Engineer: The target is bacterial very short patch repair endonuclease: MVDVLTSEQRRYNMSRIKGGNTKPELLIRRALHAEGFRYRLHQRDLAGRPDIVLPKYHTVIFVHGCFWHGHDCHLVKKVDTRAEFWQSKLSGNVARDRDAMGALQADGWKVAVVWECALRGTTKRPLRTVTRHLTKYITGGKAAVLDIAGTESPGG

The starting design is a 66-residue minibinder: SKHKQFEQAFQYMYEQALHYLKDDKESYIKFLYQIRNFIMEDEDGKEFREEFLKRINKIIEEALNQ

Predicted structure:
């Protein structure tokens, strides 16, 4: 009885969640494809299982949901002390993210993080701007990490 | 109590889901499924799992019927 989803709910769950096809992920993948990049998805052998892997450029991209990855931004309701139990679980996610990034960097991978708040809501950036930053980083970036978050001016 | 802490965590996650409802229904539903998956996988809350799965499944069903 633990898994009591209807057949319709089960099909929806499998097609939307298990495939790793969040709307932000799809936006980034489609933009990179339009720029001519070839990539692999959800490679299991890499630390953190990056959403997008570009082996030719030794670059990985995480497309992070702001809530589940503990991002301090307007999309995430401030943590209530009443939610301490799940707050502990979220801090575990943050620690795992940090460890995975360190492991990837130790193996020579460039790591890009694109936050959900950069791709939707009132702080989103123009997709062409996000894409430009990513393509510059992929093809010639030297920093160990690229972090793309939403604007600081909601509504802009 | 541990049940009260889990109740508070559930309410927090659901309130976060409601932020997505303002943007679009698909994002809201996807977040609800993410809550469900977290409940299914969390070892610390497994004694309450059946109760909270029932609650989130009902919310998902209602959202799918709109």

What is the site like?

Analyst: The target presents an aromatic patch of F67, W68, F85 and W86, with charged residues around it, including R16, K77, K89, E116 and R120. The binder meets it mainly through helices 1 and 2. All structures and effects on binding here are computed, not measured.

Engineer: What does F10->I do? The binder's F10, in helix 1, has no consistent target contact.

Analyst: Predicted binding is sharply reduced, and the binder has no reliable placement. Contacts don't explain this, though the ring may support the binder's own fold.

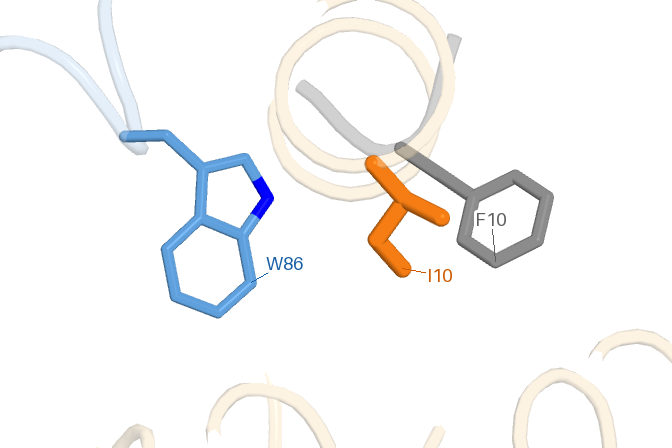
F10->I overlaid on the earlier pose near target W86, with the old side chain gray, the new one orange and target residues blue. In every panel, a dashed line is a polar contact in that particular model; some don't hold up in repeat predictions, and the text doesn't count them.

Engineer: And D44->T? This loop aspartate forms a salt bridge with target K89.

Analyst: It is predicted to be neutral, so the starting design stays. Threonine hydrogen-bonds to K89 and touches target F85, which may offset the lost bridge.

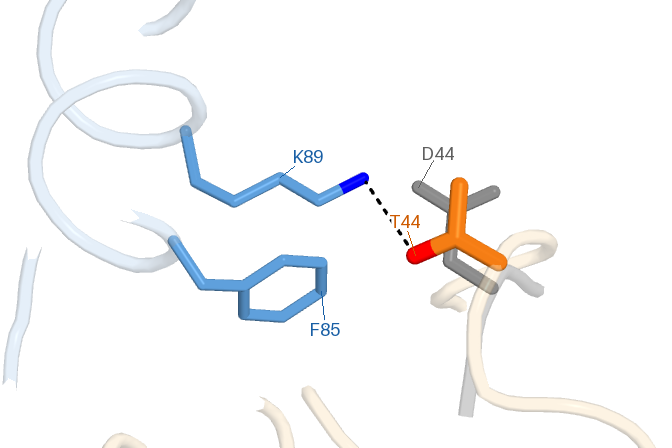
D44->T with target F85 and K89.

Engineer: A9->F changes a helix 1 alanine that rests against target F85. What follows?

Analyst: The modelled interaction gets much weaker. No dependable pose emerges, probably because a ring cannot fit so close to the aromatic patch.

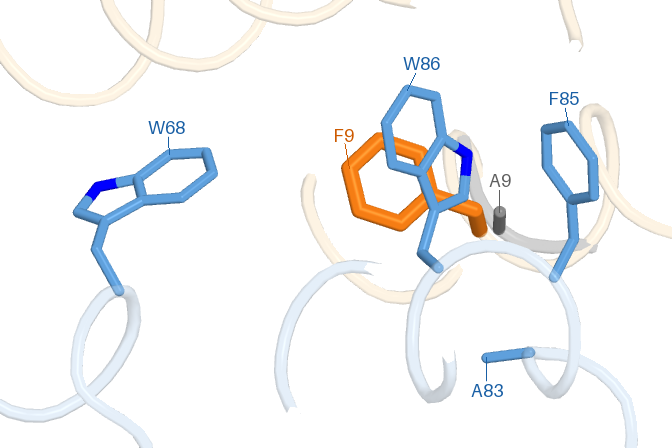
A9->F overlaid on the earlier pose, with target W68, A83, F85 and W86.

Engineer: What about E61->K in helix 3, where the glutamate only grazes target Q9?

Analyst: Predicted binding is essentially unchanged, and the mutation is not kept. Lysine finds no lasting partner, suggesting that charge matters little at this peripheral position.

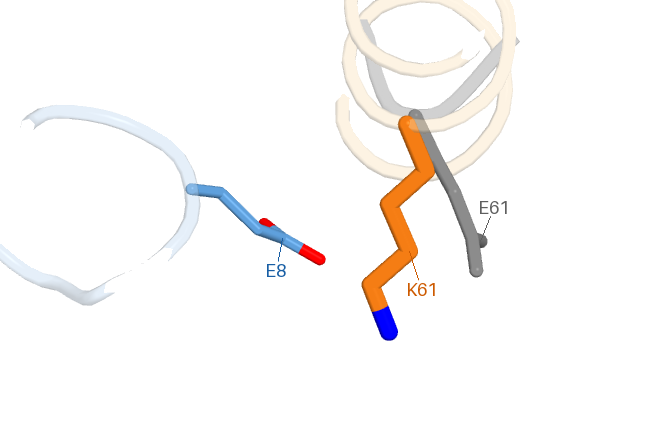
E61->K near target E8, with the old binder overlaid on the new pose.

Engineer: In helix 2, K30 lies against target T22. How does K30->E fare?

Analyst: The modelled interaction gets stronger, making this the working design. Glutamate keeps the T22 contact, forms a salt bridge with target R16 and hydrogen-bonds to the backbone of target K23, while its own backbone bonds to target Y12. A negative charge likely suits this basic region better.

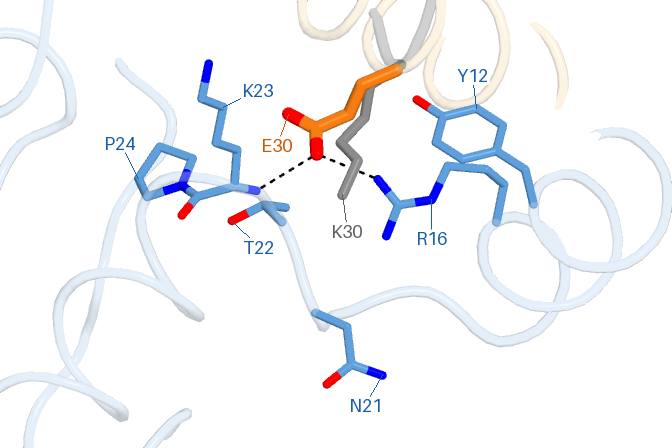
K30->E with target Y12, R16, T22 and K23.

Engineer: And N37->E, in the same helix? The asparagine hydrogen-bonds to the backbone of target R16.

Analyst: That is predicted to be strongly deleterious, leaving the pose uncertain. Asparagine can donate a hydrogen bond to a backbone carbonyl, whereas glutamate cannot, which may explain the loss.

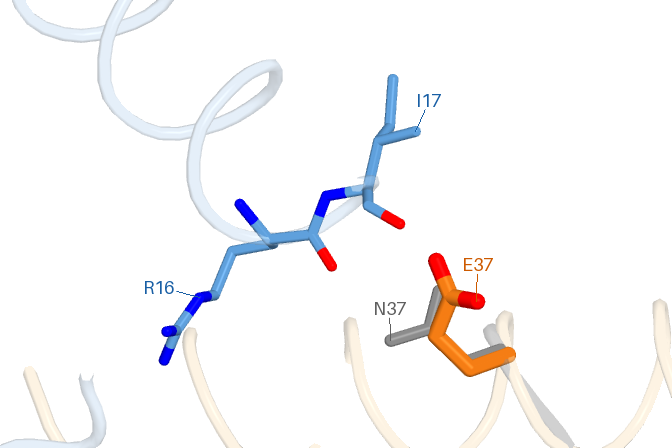
N37->E overlaid on the earlier pose, with target R16 and I17.

Engineer: The binder's Q16, in helix 1, touches target F67 and hydrogen-bonds to the backbone of L75 and K77. What does Q16->N do?

Analyst: Predicted binding holds about level, so glutamine stays. The shorter amide keeps the F67 contact and K77 bond but loses the L75 bond. Binder H19 now meets L75, perhaps compensating.

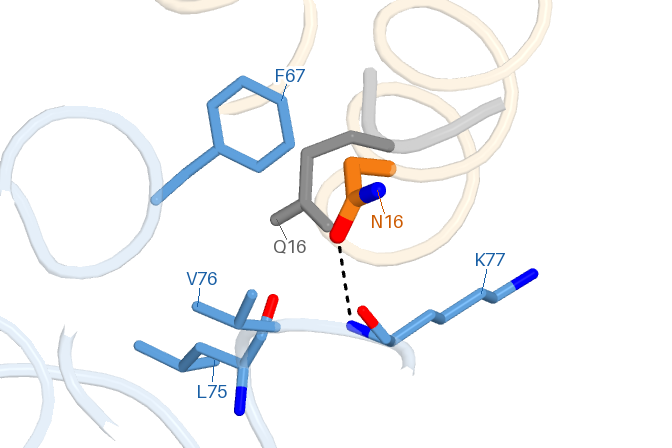
Q16->N with target F67, L75, V76 and K77.

Engineer: What about F38->L? This helix 2 ring sits against target W68, F85, W86 and K89.

Analyst: Predicted binding falls steeply, and the complex cannot be modelled with confidence. Leucine is also hydrophobic, but probably lacks the broad face needed to span those residues.

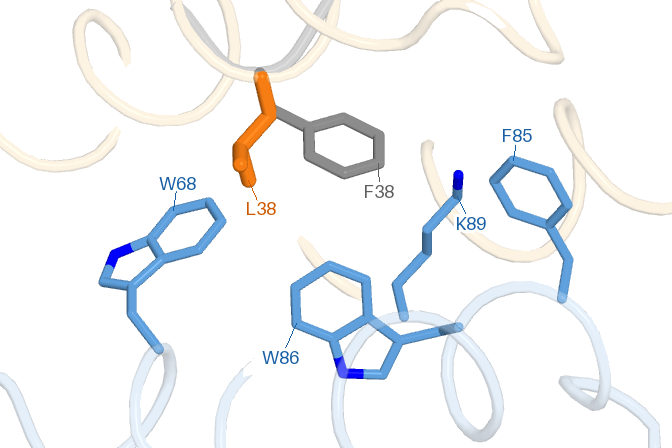
F38->L overlaid on the earlier pose, with target W68, F85, W86 and K89.

Engineer: Early in helix 1, Q5 just brushes target E84 and F85. What comes of Q5->Y?

Analyst: It is predicted to be beneficial and joins E30 in the working design. Tyrosine lies against F85, and although binder F38 loses that contact and I35 leaves target W68, the meeting of two rings plausibly outweighs the losses.

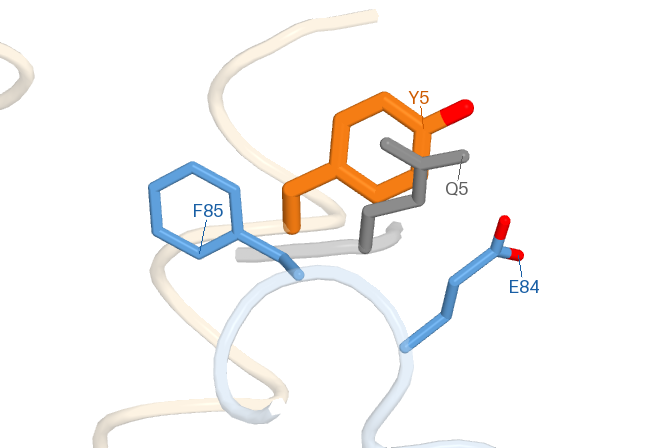
Q5->Y with target E84 and F85.

Engineer: In this working design, binder E30 forms its salt bridge with target R120. What happens with E30->W?

Analyst: The modelled interaction gets far weaker. The binder shifts, and tryptophan rests on target I17 and K23. Those contacts apparently cannot replace the charge pairing, and the bulk may be hard to accommodate.

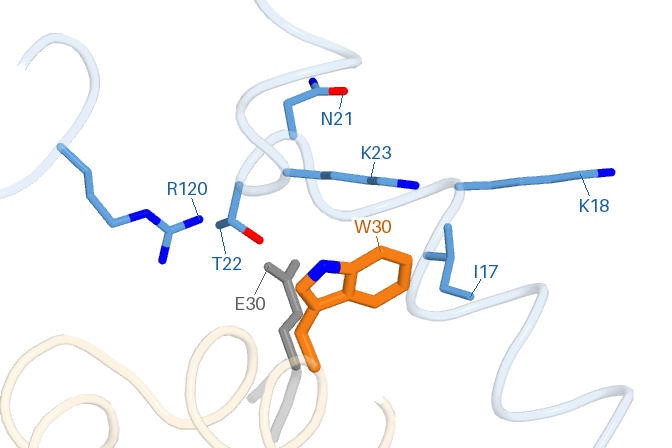
E30->W with target I17, K23 and R120.

Engineer: And E30->Q, replacing that same partner of R120 with an amide?

Analyst: Predicted binding is reduced, though less severely, so E30 stays. Glutamine touches target T22 in a shifted pose, without a salt bridge. Since it matches glutamate in size, and lysine and tryptophan also do worse, negative charge is the likely advantage here.

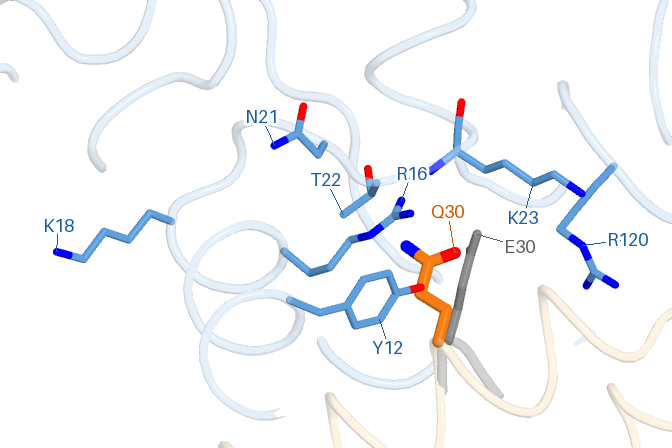
E30->Q with target R16, T22, K23 and R120.

Engineer: At the end of helix 1, D23 makes only glancing contact with target L75 and G121. How does D23->L fare?

Analyst: Predicted binding is improved, and the working design takes it on. Leucine settles against target R120 and G121, possibly using the nonpolar stem of the arginine. The pose also moves, and binder E26 gains a salt bridge with target K23, so the benefit may be partly indirect.

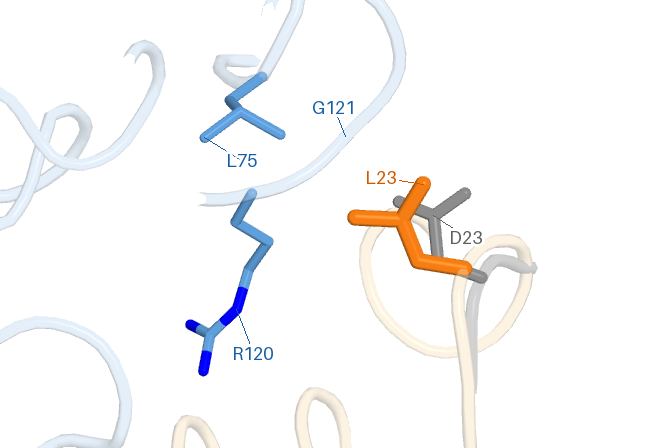
D23->L with target L75, R120 and G121.

Engineer: What about F31->V, where the helix 2 ring contacts target F67 and W68?

Analyst: The mutation is predicted to be highly deleterious. Valine keeps no steady hold on the target, and the binder moves. It is probably too short to reach those rings.

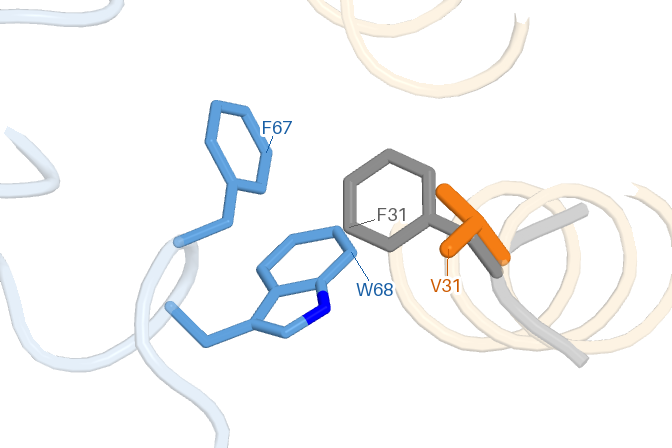
F31->V with target F67 and W68.

Engineer: F6, in helix 1, leans on target F85. What does F6->R do?

Analyst: The modelled interaction is about as strong as before, and F6 is retained. Arginine still touches F85, perhaps through its long stem or flat tip. Binder D42 and D44 lose their salt bridges with target K89, with no evident net cost.

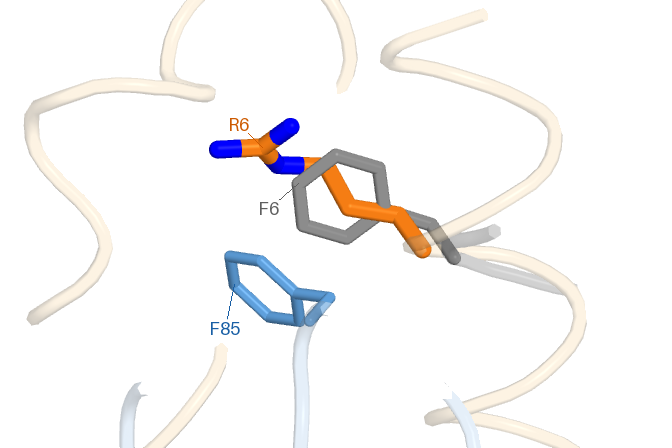
F6->R with target F85.

Engineer: And Y20->F? This helix 1 tyrosine touches target E116 and R120 and hydrogen-bonds to E116.

Analyst: It is predicted to be neutral, so tyrosine stays. Phenylalanine loses the hydrogen bond but touches both residues and adds target L75, suggesting the hydroxyl is dispensable.

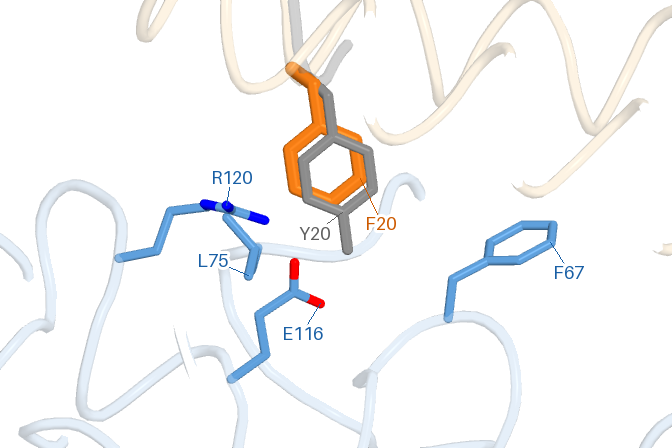
Y20->F with target F67, L75, E116 and R120.

Engineer: The binder's Y12, in helix 1, contacts target F67, V79, A83 and W86 and hydrogen-bonds to the K77 backbone. What follows from Y12->I?

Analyst: The modelled interaction gets stronger, and the mutation is kept. Isoleucine holds on to F67, V79 and W86 without the hydrogen bond. Binder Q8, A9 and H19 gain contacts with target A83, W86 and K77, respectively, so the smaller side chain may let the helix sit more snugly.

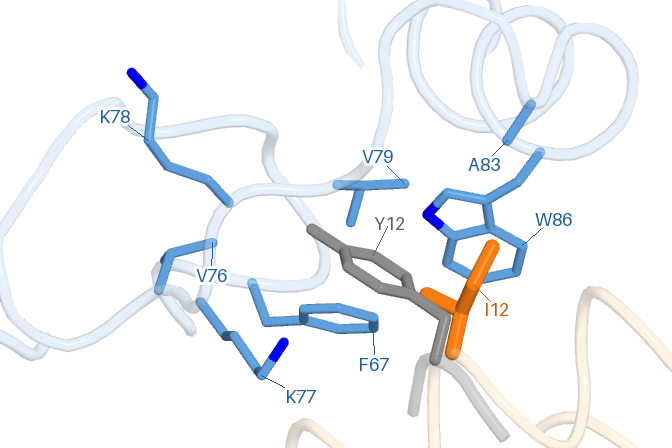
Y12->I with target F67, K77, V79, A83 and W86.

Engineer: Which design is best overall?

Analyst: The one carrying Q5->Y/Y12->I/D23->L/K30->E, whose predicted binding is greatly improved over the start: SKHKYFEQAFQIMYEQALHYLKLDKESYIEFLYQIRNFIMEDEDGKEFREEFLKRINKIIEEALNQ

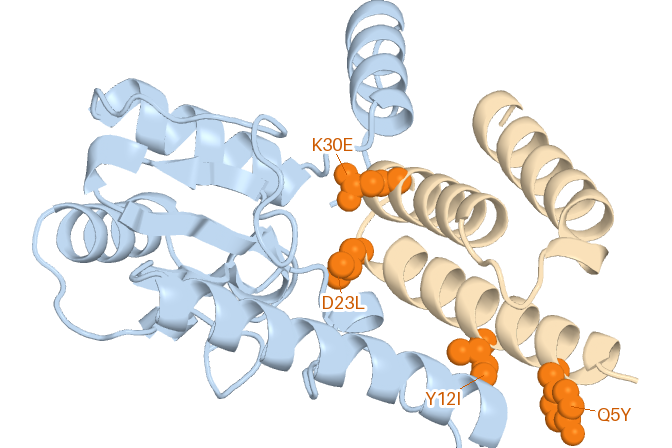
The whole final complex, with the target pale blue, the binder pale orange and side chains that differ from the start as orange spheres.

Engineer: So what does this target want from a binder?

Analyst: The predictions favor close hydrophobic coverage of target F67, W68, F85 and W86. On the binder, that means aromatic rings at 5, 31 and 38, a small residue at 9 and a compact hydrophobic one at 12, beside M13. Toward target R16 and R120, they favor glutamate at binder position 30 and leucine at 23. Either amide at 16 can bond to the target backbone, and positions 6, 20, 44 and 61 tolerate the mutations tried.

They disfavor bulk at 9, smaller aliphatic replacements for F10, F31 or F38, and loss of the negative charge at 30. That preference for charge is local, since position 37 fares far better in the predictions with asparagine than with glutamate.